Scientist: A tryptophan lies on the face of a beta sheet, among charged side chains and hydrophobic patches. That is our site on RPABC3, a subunit shared by RNA polymerases I, II and III, here from Nosematidae. The binder is a nanobody, numbered sequentially rather than by an antibody scheme.

The target sequence is: MILLNKKMVVSDIDKEGKLYSNVSRAYLKADDSTEIVLDYHSILLRISKDDVLYLQLFEGEEKVECEYQMNGMVYKIEDLDGRVEVWISFGGLLMIQKIAKDQIVGLNDRSRVSLAISKV

The starting nanobody is: QVQLVESGGGVVQPGRSLRLSCAASGSISGIEKMGWYRQAPGKQRELVASINRSFDLTNYADSVKGRFTISRDNSKNTMYLQMNSLKPEDTAVYYCYAIQYPTYPGRPGRLYDYWGQGTQVTVSS

How do they fit together?

Colleague: Every structure and outcome here is a computed prediction, untested by experiment. That tryptophan is the target's Trp87, and the binder's Glu32 and Lys33 in CDR1 and Ile99 and Leu111 in CDR3 gather around it. CDR2 covers the strands near target Val37, while CDR3 reaches toward the target's Gly92 loop.

Scientist: What does Asn52Lys do in the binder's CDR2?

Colleague: It scores far below the starting design. Asn52 hydrogen-bonds to target Glu85, and with lysine the model cannot place the binder reliably. A positive charge near glutamate sounds attractive, but the longer side chain may not fit where the short amide does.

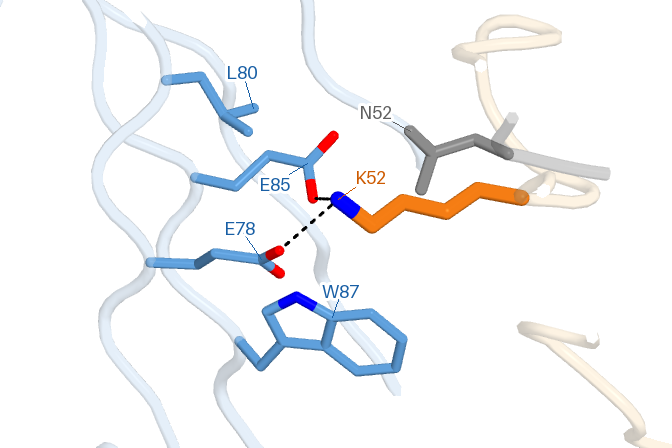
Asn52Lys is shown with the old side chain gray, the new one orange, and target residues, including Glu85 and Trp87, blue. Only one of the repeated predictions is pictured each time, with dashes for its possible hydrogen bonds; the discussion ignores those that don't recur across predictions.

Scientist: And Tyr101Ile, in CDR3?

Colleague: The modelled interaction gets much weaker, and no dependable pose emerges. Tyr101 rests against target Tyr75 and Leu94 and hydrogen-bonds to the target's Ser89 and Gly92 backbone. Isoleucine is hydrophobic too, but lacks the ring and hydroxyl that probably suit this spot.

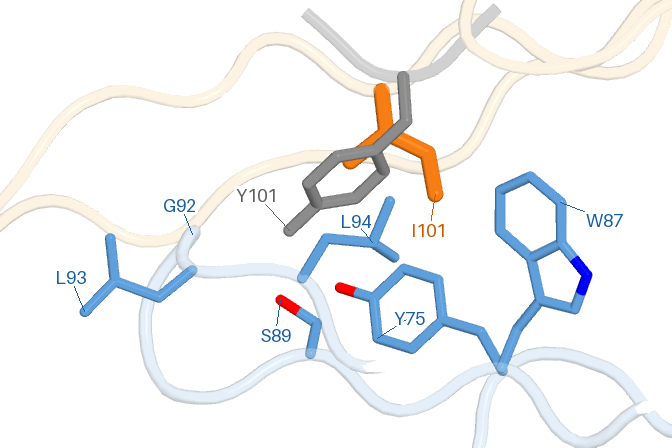
Tyr101Ile appears beside target Tyr75, Ser89, Gly92 and Leu94.

Scientist: What about Ser54Lys, Ile99Glu and Leu111Tyr together?

Colleague: By the model, that design is far less likely to bind than the start. Originally Ser54 touches target Tyr27 and Val37, while Ile99 and Leu111 cover target Lys76 and Trp87. New charge or bulk could disturb either patch, but the pose is uncertain and no substitution can be singled out.

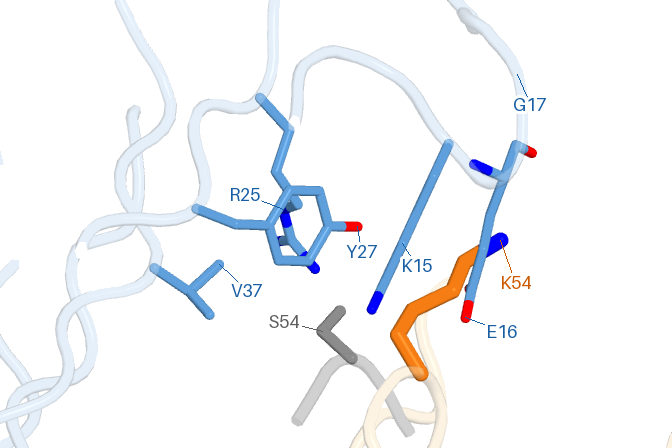
Ser54Lys is laid onto the earlier pose near target Arg25, Tyr27 and Val37.

Scientist: How do Ser29Phe, Tyr101Ile and Arg107Glu fare?

Colleague: They score far below the start, with no settled placement. Ser29 only grazes target Leu19, as Arg107 does target Gly91 and Gly92. Tyr101Ile is very damaging alone, so it could account for the drop, and its companions do not rescue it.

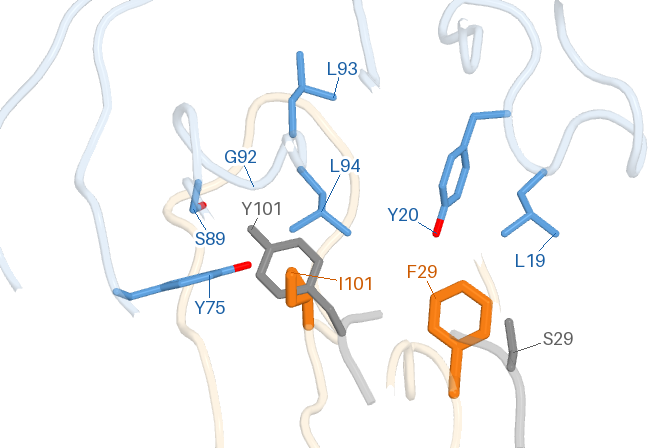
Tyr101Ile and Ser29Phe are drawn with target Leu19, Tyr75 and Ser89.

Scientist: Suppose the design carries Lys33Arg, Tyr101Thr and Arg110Met.

Colleague: Predicted binding is again much weaker, and the geometry is unreliable. Lys33 forms salt bridges with target Glu78 and Glu85, whereas Arg110 just brushes target Tyr75. Arginine preserves the charge at 33, and threonine offers a hydroxyl at 101, though with far less reach than tyrosine. Losing the tyrosine is a plausible cause, but is not isolated here.

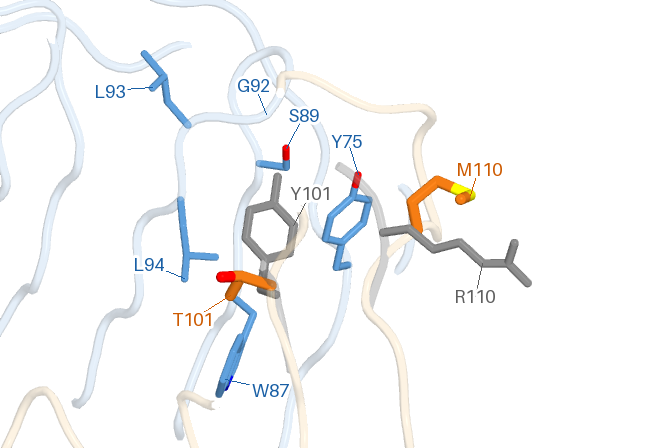
Tyr101Thr and Arg110Met appear with target Tyr75, Ser89 and Leu94.

Scientist: And Ile99His with Tyr101Leu and Pro105Asp?

Colleague: That combination falls far below the start. It alters CDR3 where Ile99 meets target Trp87, Tyr101 bonds to target Ser89, and Pro105 lies against target Tyr20 and Val23. Leucine cannot make tyrosine's side-chain hydrogen bonds, and aspartate replaces a rigid nonpolar ring with a charge. Without a trustworthy pose, these remain possible explanations.

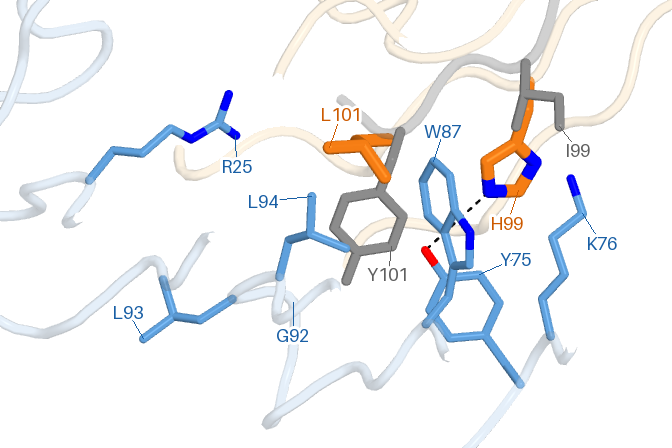
Tyr101Leu and Ile99His are shown with target Tyr75, Lys76, Trp87 and Leu94.

Scientist: What does Phe55Asn do alone?

Colleague: It makes binding far less likely, by the model, which finds no convincing arrangement. In CDR2, Phe55 covers target Glu35, Ile36, Val37 and Ile96. That patch is largely hydrophobic, and a small polar amide probably covers it poorly.

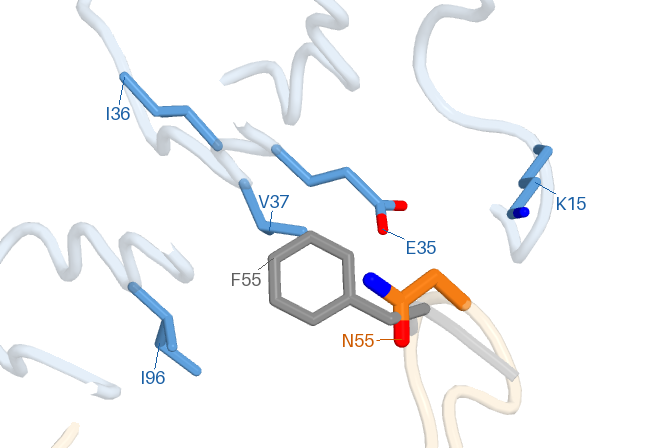
Phe55Asn is overlaid on the earlier pose beside target Ile36, Val37 and Ile96.

Scientist: How about Ser54Asp, Tyr104Gly and Leu111Gly?

Colleague: This design scores above the start and becomes the best design so far, so all three carry forward. Where serine simply touched the target, Asp54 makes a salt bridge to its Arg25 and a hydrogen bond to its Tyr27, despite the like charge of target Glu16 nearby. Tyr104 made only glancing contact, whereas Gly104 bonds backbone to backbone with target Gly92. Gly111 gives up leucine's packing for a backbone hydrogen bond to target Tyr75, and binder Thr103 gains one to the backbone of target Leu94. The glycines may let CDR3 settle differently, though this comparison cannot divide the credit.

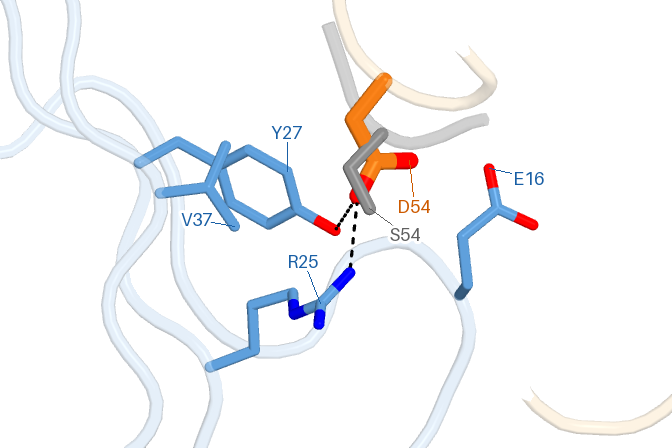
Ser54Asp is shown among target Glu16, Arg25, Tyr27 and Val37.

Scientist: What if Gly111Leu puts that leucine back?

Colleague: The modelled interaction gets weaker than in the best design so far. Leucine again lies against target Tyr75, Lys76 and Trp87, but the backbone bond to Tyr75 shifts from binder position 111 to Gly109, and binder Arg110 loses its packing there. So glycine helps in this setting, perhaps through loop shape, and it stays.

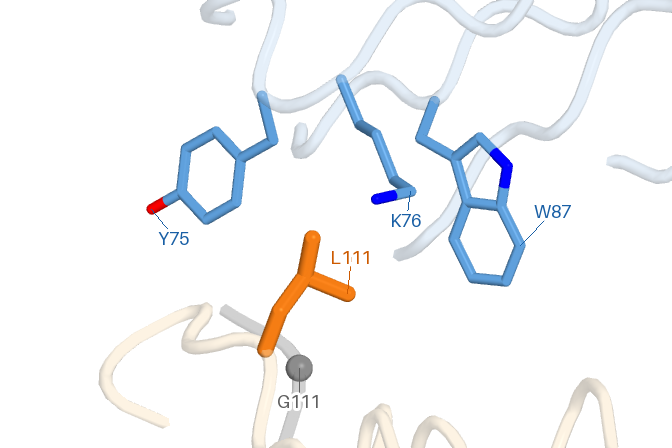
Gly111Leu appears beside target Tyr75, Lys76 and Trp87.

Scientist: What happens with Lys33Ile, Asp54Tyr and Gly104Asp?

Colleague: They score far below the best design so far, leaving the pose in doubt. The substitutions remove the charges that pair Lys33 with target Glu78 and Glu85, and Asp54 with target Arg25. Aspartate might also disfavor the backbone shape that lets Gly104 meet target Gly92. Any of these could contribute.

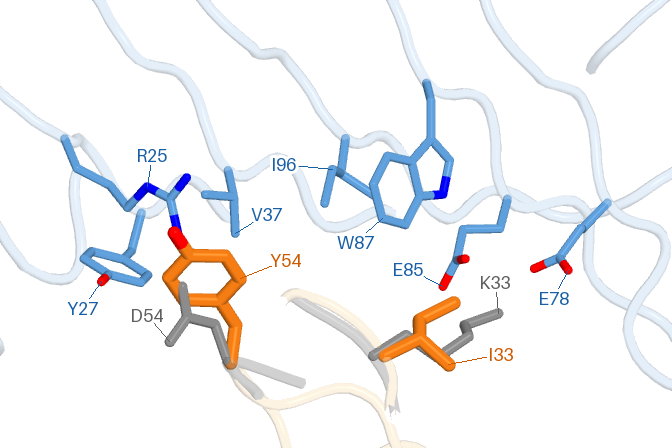
Asp54Tyr and Lys33Ile are laid onto the earlier pose with target Arg25, Tyr27, Glu78 and Glu85.

Scientist: And Asn52Glu, Phe55Tyr and Gly109Leu?

Colleague: The model rates that design much less likely to bind and cannot position it with confidence. Glutamate replaces the neutral partner of target Glu85, possibly repelling it. Tyrosine adds a hydroxyl at the patch around target Val37, and leucine adds bulk where Gly109 skims target Ser89 and Gly92. Their effects cannot be separated.

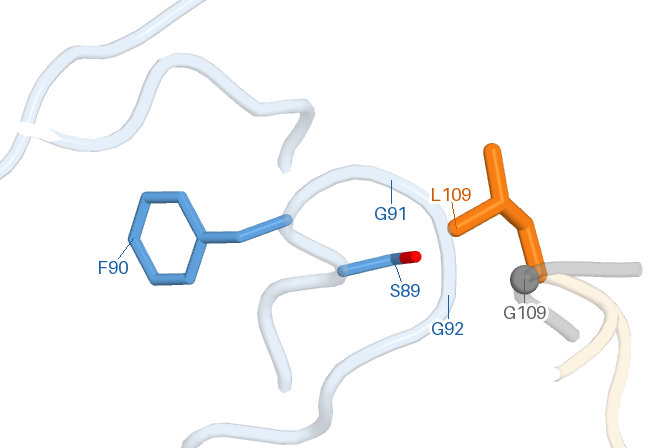
Gly109Leu is superimposed on the earlier pose near target Ser89, Phe90, Gly91 and Gly92.

Scientist: What about Ile99Glu by itself?

Colleague: The predicted interaction weakens sharply. Glu99 does form a salt bridge with target Lys76, but isoleucine's packing against target Trp87 disappears. Binder Tyr101 and Thr103 also lose their hydrogen bonds to the target backbone at Gly92 and Leu94. The charge pair apparently cannot make up for uncovering the tryptophan and loosening the loop.

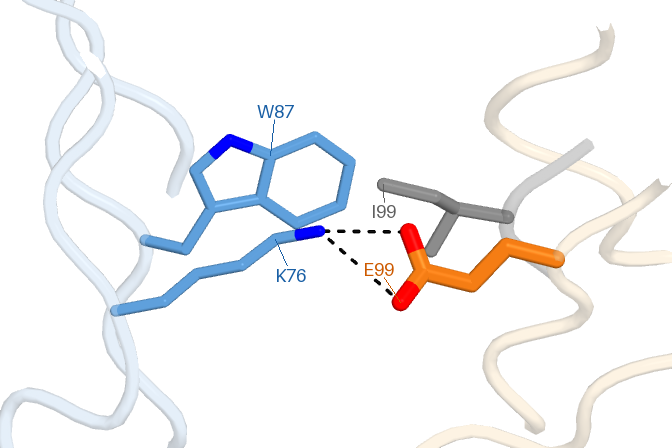
Ile99Glu is drawn with target Lys76 and Trp87.

Scientist: How does Phe55Asp compare?

Colleague: It lands far below the best design so far, with no reliable placement. Like asparagine, aspartate takes the ring away from target Ile36, Val37 and Ile96, and it also brings negative charge near target Glu35. Since the neutral amide fares badly too, lost hydrophobic cover is the likelier common cause.

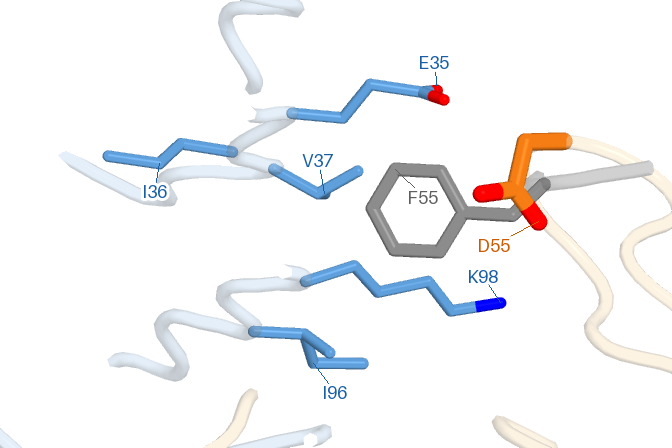
Phe55Asp is laid onto the earlier pose beside target Glu35, Val37 and Ile96.

Scientist: And Leu57Trp, nearby in CDR2?

Colleague: The modelled interaction gets stronger, and Trp57 joins the best design so far. Leucine was resting against target Lys98 alone. Tryptophan spreads across target Glu35, Val37, Ile96 and Lys98 and hydrogen-bonds to Glu35, although binder Phe55 gives up its contact with Ile96. A broad ring with a polar NH seems well suited to a hydrophobic patch with a charged rim.

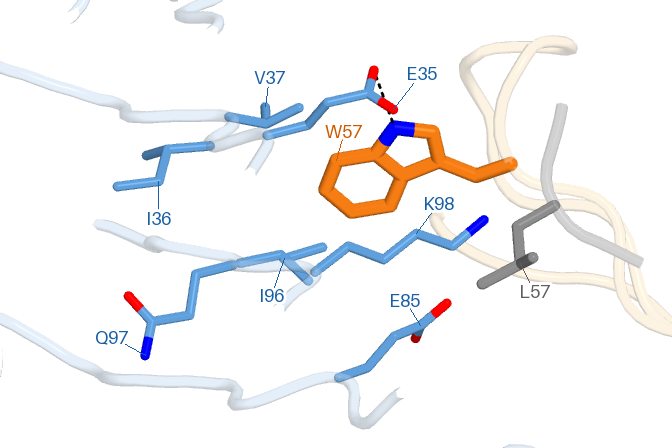
Leu57Trp appears with target Glu35, Val37, Ile96 and Lys98.

Scientist: With that in place, what does Asn52Tyr do?

Colleague: It scores below the best design so far. Tyrosine keeps a hydrogen bond to target Glu85 and adds packing against it, but binder Trp57 loses contact with target Ile96. The larger ring may crowd its neighbor, so asparagine stays.

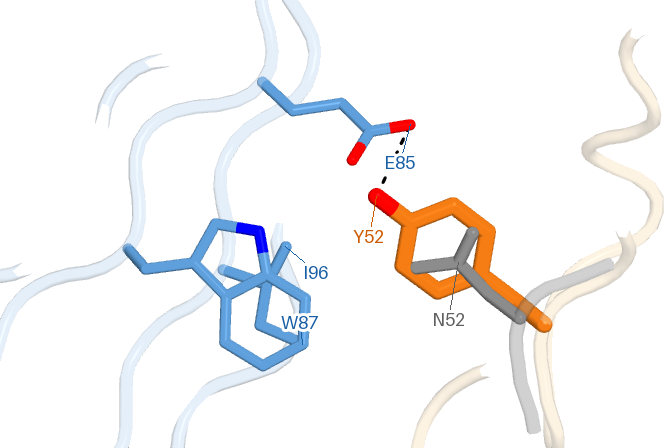
Asn52Tyr is shown near target Glu85, Trp87 and Ile96.

Scientist: What comes of Glu32Ser, Trp57Ser and Arg110Met?

Colleague: Binding becomes far less likely, by the model. Ser32 loses glutamate's salt bridge to target Arg25 and its close fit against target Trp87 and Leu94. Ser57 hydrogen-bonds to target Lys98 but leaves tryptophan's patch, some of which binder Phe55 takes over. Met110 touches target Tyr75 as arginine did. Binder Asp54 also loses its bond to target Tyr27, and framework Lys65 its salt bridge to target Asp81. The small serines are the likely cause, though neither is isolated.

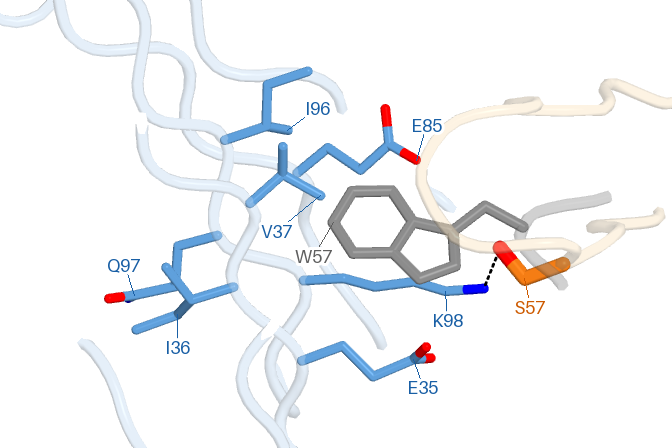
Trp57Ser is drawn beside target Glu35, Val37, Ile96 and Lys98.

Scientist: And Ile99Tyr?

Colleague: It scores above the best design so far and is kept. Isoleucine at this stage touches only target Trp87. Tyrosine holds that contact, lies along target Lys76 and hydrogen-bonds to target Tyr75. Binder Tyr101 gains packing against Tyr75, while binder Arg110 and Gly111 lose their packing and hydrogen bond there. Unlike glutamate, tyrosine adds a polar contact while still covering the tryptophan, which may explain the difference.

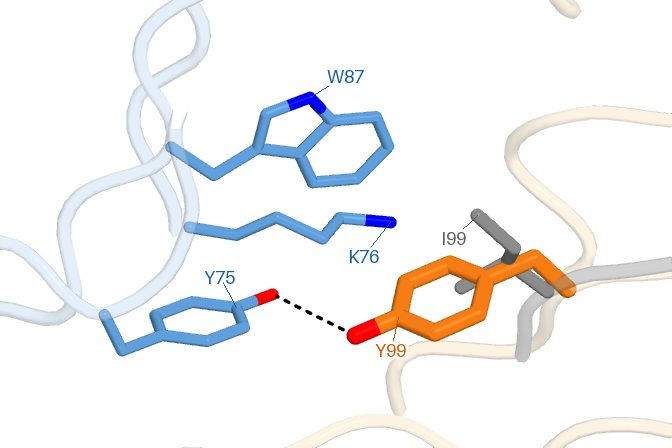
Ile99Tyr appears with target Tyr75, Lys76 and Trp87.

Scientist: Which design is best overall?

Colleague: That one, carrying Ser54Asp, Leu57Trp, Ile99Tyr, Tyr104Gly and Leu111Gly. It scores far above the start, and its interface is predicted with confidence.

Its sequence is: QVQLVESGGGVVQPGRSLRLSCAASGSISGIEKMGWYRQAPGKQRELVASINRDFDWTNYADSVKGRFTISRDNSKNTMYLQMNSLKPEDTAVYYCYAYQYPTGPGRPGRGYDYWGQGTQVTVSS

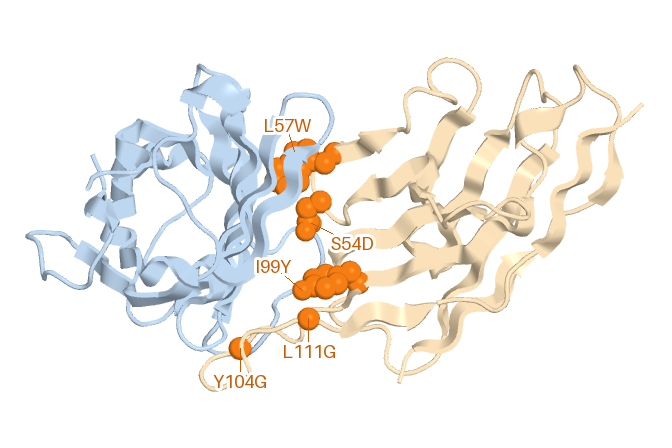
The whole final complex shows the target in pale blue and the binder in pale orange, with side chains that differ from the start as orange spheres.

Scientist: So what does this target want from a binder?

Colleague: The predictions favor aromatic side chains across the sheet, often with a hydrogen bond at the ring's edge. Binder Tyr99 covers target Trp87, Tyr101 reaches target Ser89 and Gly92, and Phe55 and Trp57 share the patch around target Val37 and Ile96. Single substitutions support each of these, as well as a compact, neutral Asn52 beside target Glu85 and a glycine at binder position 111.

The favored design also matches charges, pairing binder Glu32 and Asp54 with target Arg25, and binder Lys33 with target Glu78 and Glu85, while Gly104 lets CDR3 meet the target's backbone. That evidence is less direct, because those positions change only in combinations.

The predictions argue against small polar residues at binder position 55, replacing the tyrosine at 101, long or bulky side chains at 52, and glutamate at 99. A new salt bridge or extra packing can still lower predicted binding when neighboring contacts are lost with it.